The target is a tRNA-specific adenosine deaminase from Bacillota.

Target sequence: MIQADKIRFMREAIKQAKIAFKKGEIPIGAVIVKDGKIIARGRNKREETSLATAHAEIIAINAACKKLKDWRLTGCEMFVTVEPCVMCAGAILNARMKKVYFGAEEIKDGALVNAFAVLKKGSLNWSCPHEGGLLASECAALMVDFFKARRKNSRENI

Starting nanobody, numbered sequentially along its chain: QVQLVETGGGLVQAGGSLRLSCAASGNILSLFIMGWFRQAPGKQRELVAAIYPRGSTEYADSVKGRFTISRDNTKGSVYLQMNSLKPEDTAVYYCAAEQLRRSGSYERYWGRGTQVTVSS

Computed backbone of the complex, before any changes:
Amino acid sequence: MIQADKIRFMREAIKQAKIAFKKGEIPIGAVIVKDGKIIARGRNKREETSLATAHAEIIAINAACKKLKDWRLTGCEMFVTVEPCVMCAGAILNARMKKVYFGAEEIKDGALVNAFAVLKKGSLNWSCPHEGGLLASECAALMVDFFKARRKNSRENI
Amino acid sequence: QVQLVETGGGLVQAGGSLRLSCAASGNILSLFIMGWFRQAPGKQRELVAAIYPRGSTEYADSVKGRFTISRDNTKGSVYLQMNSLKPEDTAVYYCAAEQLRRSGSYERYWGRGTQVTVSS
């Protein structure tokens, strides 16, 4: 996949993150691509759905599976704005995702950077190549802007 | 993984200037909110200045017009230029890097601190 396509697809994931932002969700978005076309989109929906598992990646995976009528997302590639957590990395492996591109690193869940090391280990019957840093500054800025907006809407306990 | 090392502290007379530097490991300056905090004896640690990934800045009211935060992304460094120093500015100054986790919690990493002492 050429760099221009990677950037285009990450910008589509960023659009999903911006929708999450407007809805008061942590602004994380994802898209799943097959044969150069976006087949599924997801965004963070935990507050909206009251579901602990409603991460952008899970929403996108489930939508892609429904679209393809297959639990295997063979040949599919994911673009997600923030480094997946351990739950989502497991879902990515289980779905047989061909490759994952992510934007901003998640440093505290970087004690879970081993989750991507788990994606590389031969102890599982499937592995998933991954590449980070794609539009990382733009992805990180959404997280920062969301935090700034929350600061403005916070009130001190008086 | 996130390591922050402050330099540039010292003893200075009131009205003087100091420049603090913070060397940050990795390429985090464009990904994190970078900041300076200070803690005077017997007081809580307080925000002094912050610089955001897009380059905007914030300052505590007590230092506005006297202190300037800046960064050099190619060197991985954050700076605090402190002018017109007052005895009230005496504190240990800490570099910080801050990120919103996808869980919604807020993570902050600290340097070891550098002492600034302003004599009258």

All structures and binding effects described here are predicted by computation and have not been measured in a laboratory.

## Variant 1: serine at 102

The CDR3 mutation R102→S is predicted to diminish binding relative to the starting design, which is the first baseline. The binder's R102 lies against target I28, forms a salt bridge with target E57, and hydrogen-bonds to the backbone of target E83. Its own backbone bonds to target R46 and E106. Serine has neither the reach nor the charge of arginine, and the variant yields no reliable binding geometry.

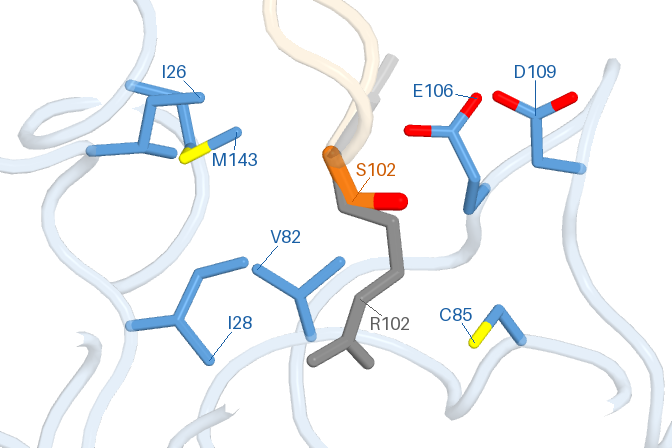
R102→S near target I28, V82 and E106, with the old side chain gray, the new one orange and target residues blue. These views use one predicted model apiece and draw its polar contacts as dashes; a bond that most other predictions lack is treated as absent in the text.

## Variant 2: threonine at 102

R102→T also scores below the baseline. Threonine adds a methyl group to serine but remains short and neutral, so it probably cannot replace the salt bridge to target E57. The placement of the nanobody is again uncertain.

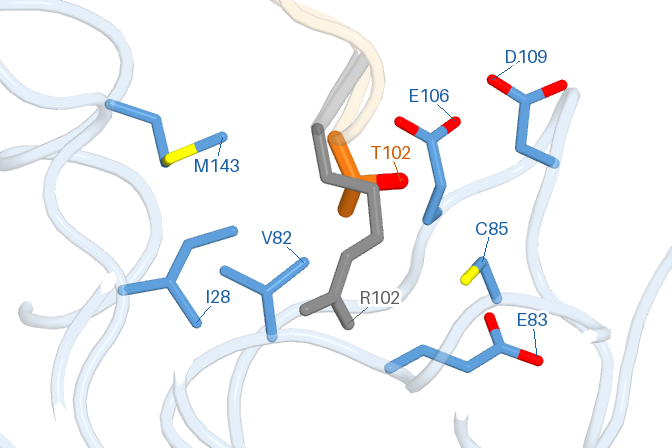
R102→T among target I28, V82, E83 and C85.

## Variant 3: threonine at 98

For E98→T in CDR3, the predicted effect is positive, and this variant becomes the baseline. The glutamate pairs with target R151, whereas the threonine makes no persistent contact. Elsewhere, binder L47 meets target I158, binder G104 bonds through its backbone to target R150, and binder R102 gains a bond to the target's V82 backbone while losing one to E106. The smaller residue may let the loop settle better, outweighing the lost salt bridge.

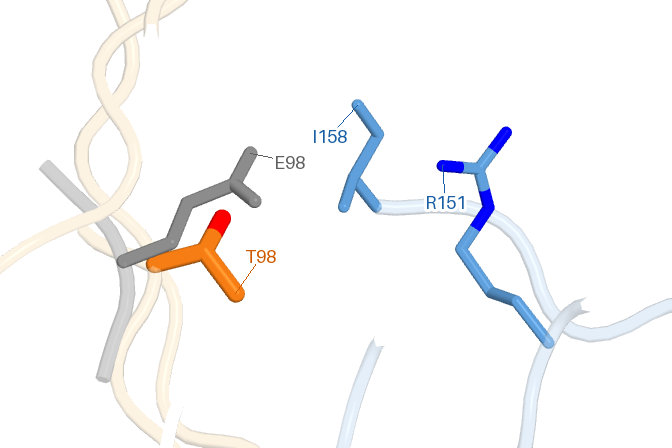
E98→T beside target R151 and I158.

## Variant 4: positions 102 and 107

The CDR3 pair R102→I/E107→K scores far below the baseline. Isoleucine cannot reproduce the polar contacts of R102, which now include target H55 as well as E57. At binder position 107, lysine puts a positive charge where glutamate paired with target K108. Either change could be harmful, but the complex is too uncertain to apportion the loss.

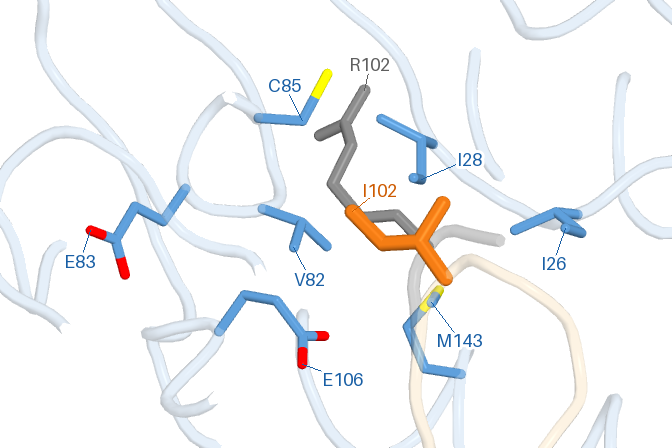
R102→I near target I26, I28, V82 and E83.

## Variant 5: phenylalanine at 106

With Y106→F in CDR3, predicted binding is essentially unchanged, and the baseline stays. Both rings rest against target F147, suggesting that the tyrosine hydroxyl contributes little.

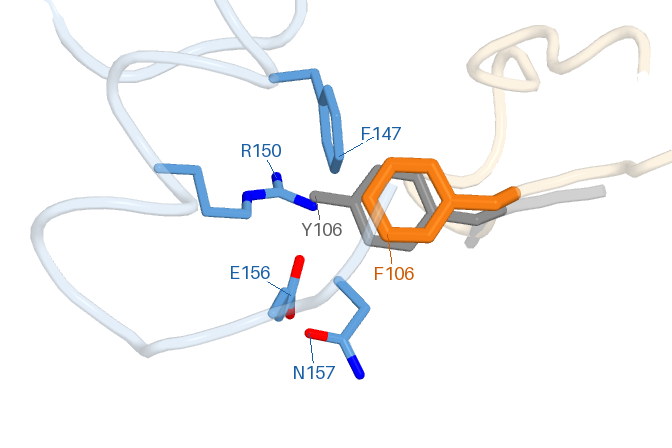
Y106→F beside target F147 and R150.

## Variant 6: lysine at 106

Y106→K is predicted to boost binding and is carried forward. Lysine keeps the contact with target F147 and reaches the target's C-terminal tail, where it touches I158, forms a salt bridge with E156, and bonds to the backbones of N157 and I158. A hydrocarbon stem with a charged tip appears to serve both surfaces, whereas either ring serves only one.

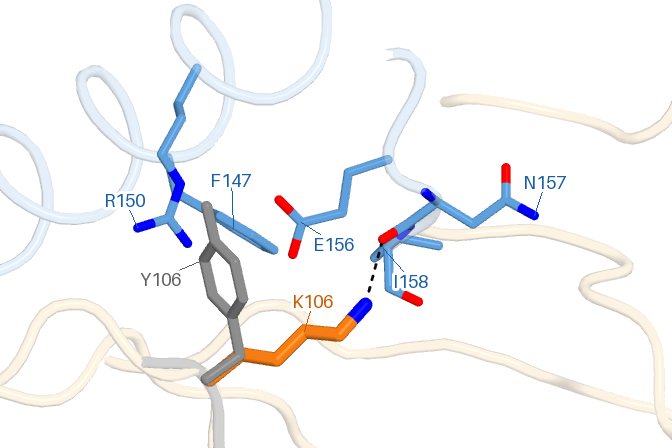
Y106→K with target F147, E156, N157 and I158.

## Variant 7: isoleucine at 102

On its own, R102→I is predicted to diminish binding sharply, and no dependable complex emerges. This mutation can therefore cause a large loss without E107→K. Although the arginine lies against target I28 and V82, hydrophobic character alone seems insufficient. All three replacements lack its length, charge and hydrogen-bonding guanidinium group.

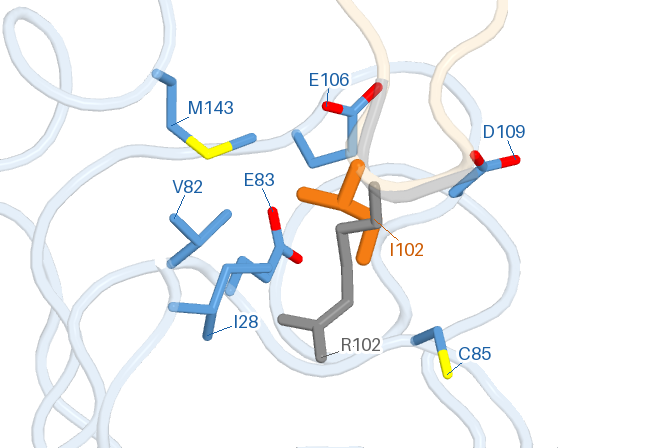
R102→I among target I28, V82, C85 and E106.

## Variant 8: aspartate at 54

The CDR2 mutation R54→D scores level with the baseline and is not retained. Arginine contacts target A141 and pairs with target D145, while aspartate only grazes target K148. Binder T98 gains contact with target F147, and binder L31 leaves target A136 and A140. The salt bridge appears dispensable in this background.

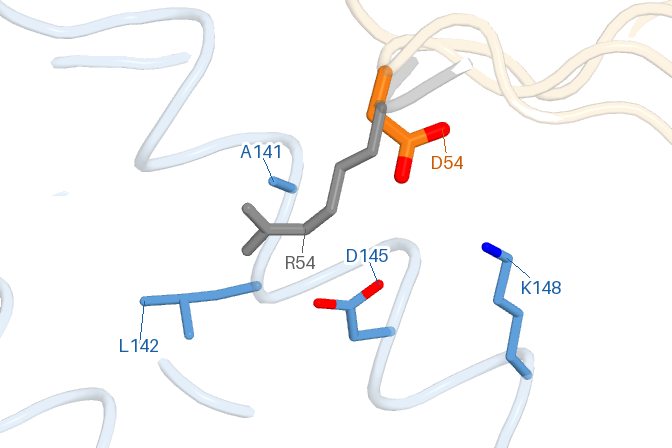
R54→D near target A141, D145 and K148.

## Variant 9: glutamate at 52

Y52→E, also in CDR2, scores above the baseline and replaces it. Tyrosine lies against target V144 and K148 and hydrogen-bonds to target R151. Glutamate preserves the V144 contact and forms a salt bridge with K148, which plausibly outweighs its proximity to the target's acidic D145. Binder L31 also shifts from target A136 and A140 to A104 and E105, and binder F37 reaches target I158.

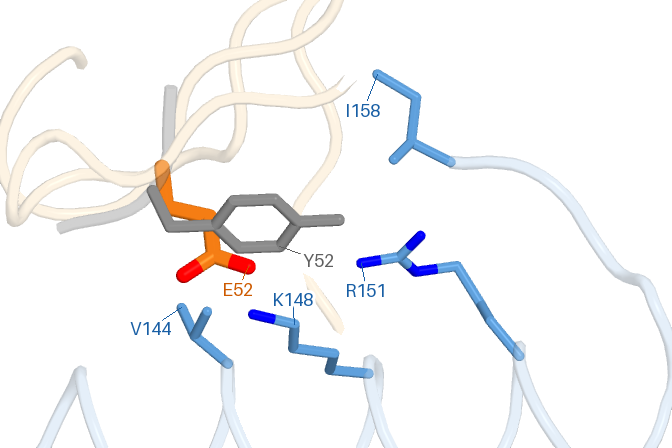
Y52→E beside target V144, K148 and R151.

## Variant 10: positions 101 and 106

The predicted effect of R101→T/K106→R in CDR3 is neutral, so the baseline stands. Threonine gives up the contact with target K108 and the salt bridge with target D109, touching target E106 instead. Arginine at binder position 106 keeps lysine's links to target F147, E156, N157 and I158. Both mutations may be tolerated, or their effects may cancel.

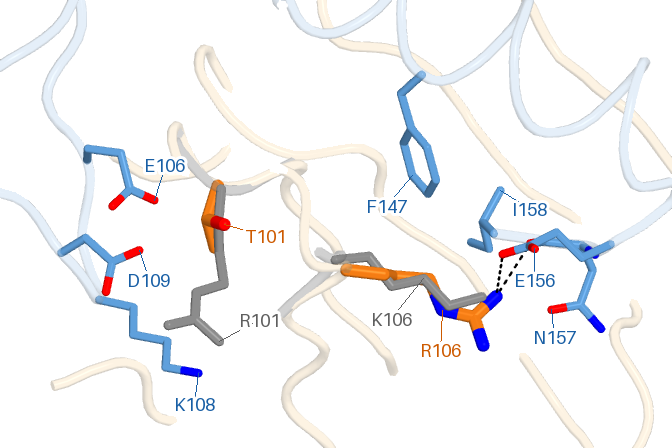
R101→T/K106→R with target E106, K108, D109, F147 and E156.

## Variant 11: aspartate at 54 revisited

In the baseline that carries E52, R54→D has a negative predicted effect. Here the arginine contacts only target A141, and aspartate finds no lasting partner. Binder R102 also loses its bond to the backbone of target V82. A second acid near binder E52 and target D145 may concentrate too much negative charge, which would explain why the same mutation was neutral alongside Y52.

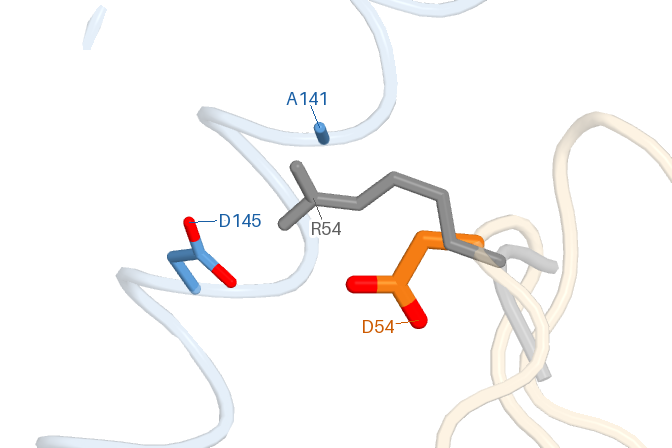
R54→D near target A141 and D145.

## Variant 12: valine at 33

Shortening a CDR1 side chain with I33→V is predicted to diminish binding. Isoleucine touches target V144, F147 and I158, but valine no longer reaches F147. Binder T98 and F37 also lose contacts within this hydrophobic cluster, and gains elsewhere do not compensate. The extra carbon of isoleucine probably helps to fill the space.

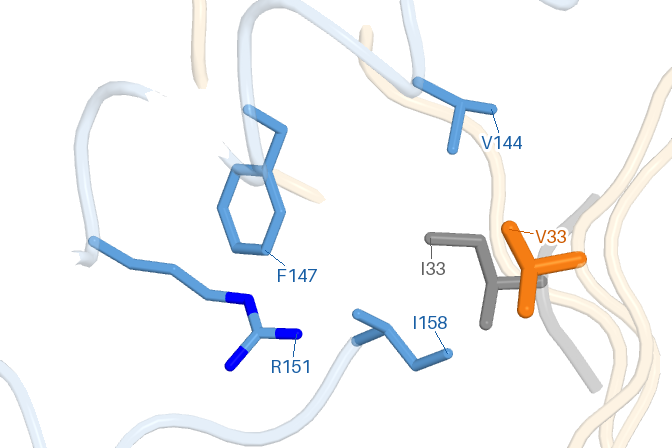
I33→V against target V144, F147 and I158.

## Variant 13: positions 35 and 101

G35→S/R101→K, spanning CDR1 and CDR3, scores below the baseline. The glycine's marginal contact with target I158 disappears, as do the contacts of binder A50 and T98 with that residue. Lysine preserves the salt bridge to target D109 but lies against target E106 instead of K108. Disturbed packing around I158 is a possible cause, although neither mutation is tested alone.

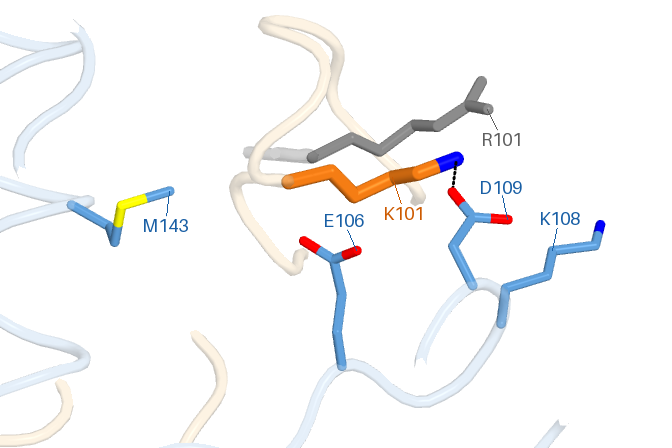
R101→K near target E106, K108 and D109.

## Variant 14: tyrosine at 101

For R101→Y, the predicted effect is strongly negative. Tyrosine cannot form the salt bridge with target D109, but threonine also lacks it in a variant that scores level with the baseline. A bulky, rigid ring may instead fit poorly beside the target loop from E106 to D109. Without a trustworthy model of this complex, the explanation remains tentative.

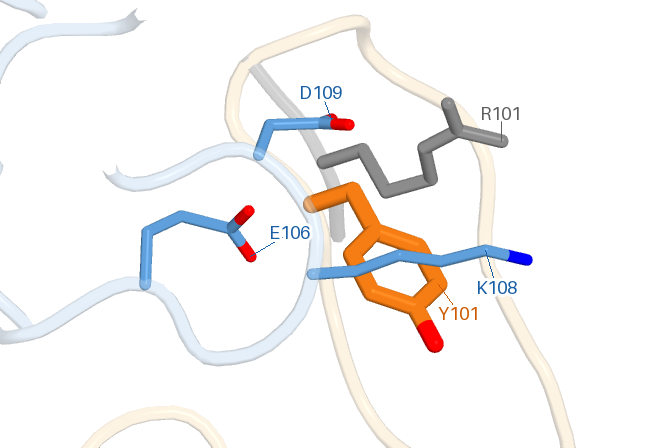
R101→Y beside target E106, K108 and D109.

## Variant 15: tyrosine at 31

The CDR1 mutation L31→Y is predicted to diminish binding. Tyrosine keeps leucine's contacts with target A104 and E105 and adds target A136. However, binder I33 and A50 lose target I158, and binder T98 loses target F147. The larger residue may shift the nanobody enough to loosen this hydrophobic cluster.

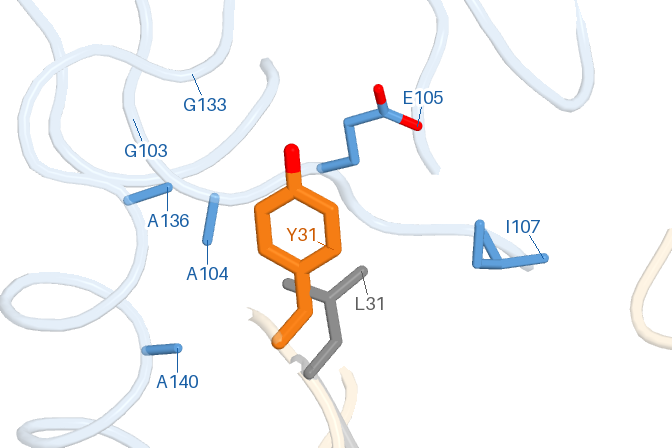
L31→Y near target A104, E105 and A136.

## Variant 16: positions 56 and 101

S56→D/R101→G, in CDR2 and CDR3, is predicted to boost binding and becomes the baseline. Serine scarcely reaches target K148, whereas aspartate forms a salt bridge with it, and binder E52 now also lies against that lysine. Glycine gives up target K108 and D109 and only brushes target I26, E106 and M143. The variant improves even though binder E107 now sits near the target's acidic E106 and D109, and binder F37 and A50 lose target I158. The new salt bridge, a more flexible CDR3, or both could be responsible.

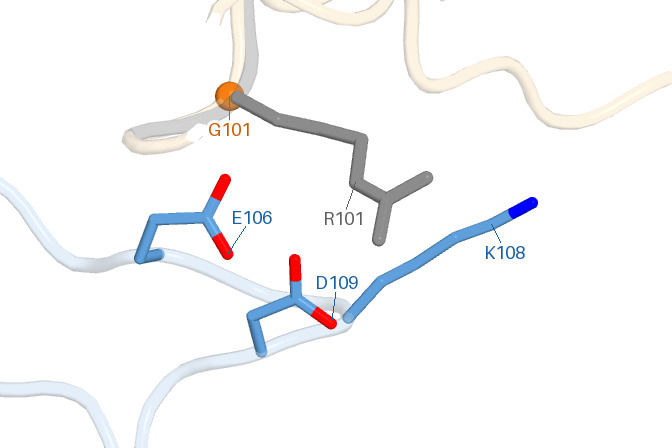
R101→G near target E106, K108 and D109.

## The final design

The best design overall carries Y52→E/S56→D/E98→T/R101→G/Y106→K. It scores far above the starting design, and its interface is predicted with moderate confidence.

Final sequence: QVQLVETGGGLVQAGGSLRLSCAASGNILSLFIMGWFRQAPGKQRELVAAIEPRGDTEYADSVKGRFTISRDNTKGSVYLQMNSLKPEDTAVYYCAATQLGRSGSKERYWGRGTQVTVSS

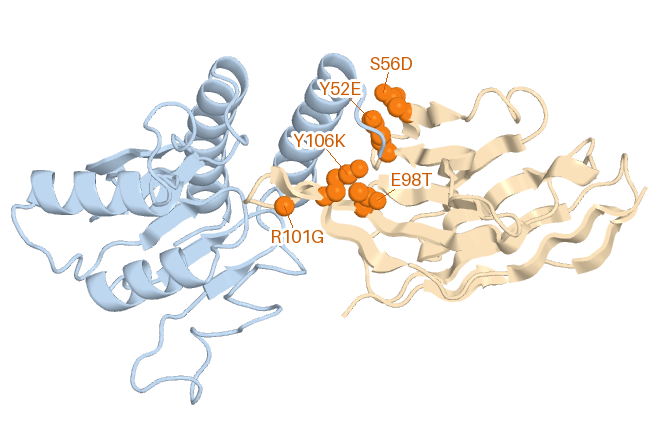
The final complex, with the target pale blue, the binder pale orange and the side chains that differ from the start shown as orange spheres.

## What the target favors

The predictions most clearly favor arginine at binder position 102, where it reaches past target I28 and V82 to E57 and nearby backbone groups. Serine, threonine and isoleucine are all disfavored there. A long, basic side chain at binder position 106 joins target F147 to the tail around E156, and lysine outperforms the aromatic residues tried.

The target's K148 and R151 favor acidic partners in CDR2, supplied by binder E52, D56 and E58, although only E52 is tested in isolation. That preference does not extend to binder position 98, where threonine is preferred to glutamate, or to position 54 near target D145, where aspartate is disfavored once E52 is present.

The hydrophobic surface formed by target M143, V144, F147 and I158 is covered by binder I33, P53, T98 and L100, with L47 contributing from the framework. The predictions favor keeping this cluster intact, and so avoiding valine at binder position 33 and tyrosine at 31. Binder position 101 can be small and uncharged in the combinations tried, but tyrosine there is strongly disfavored.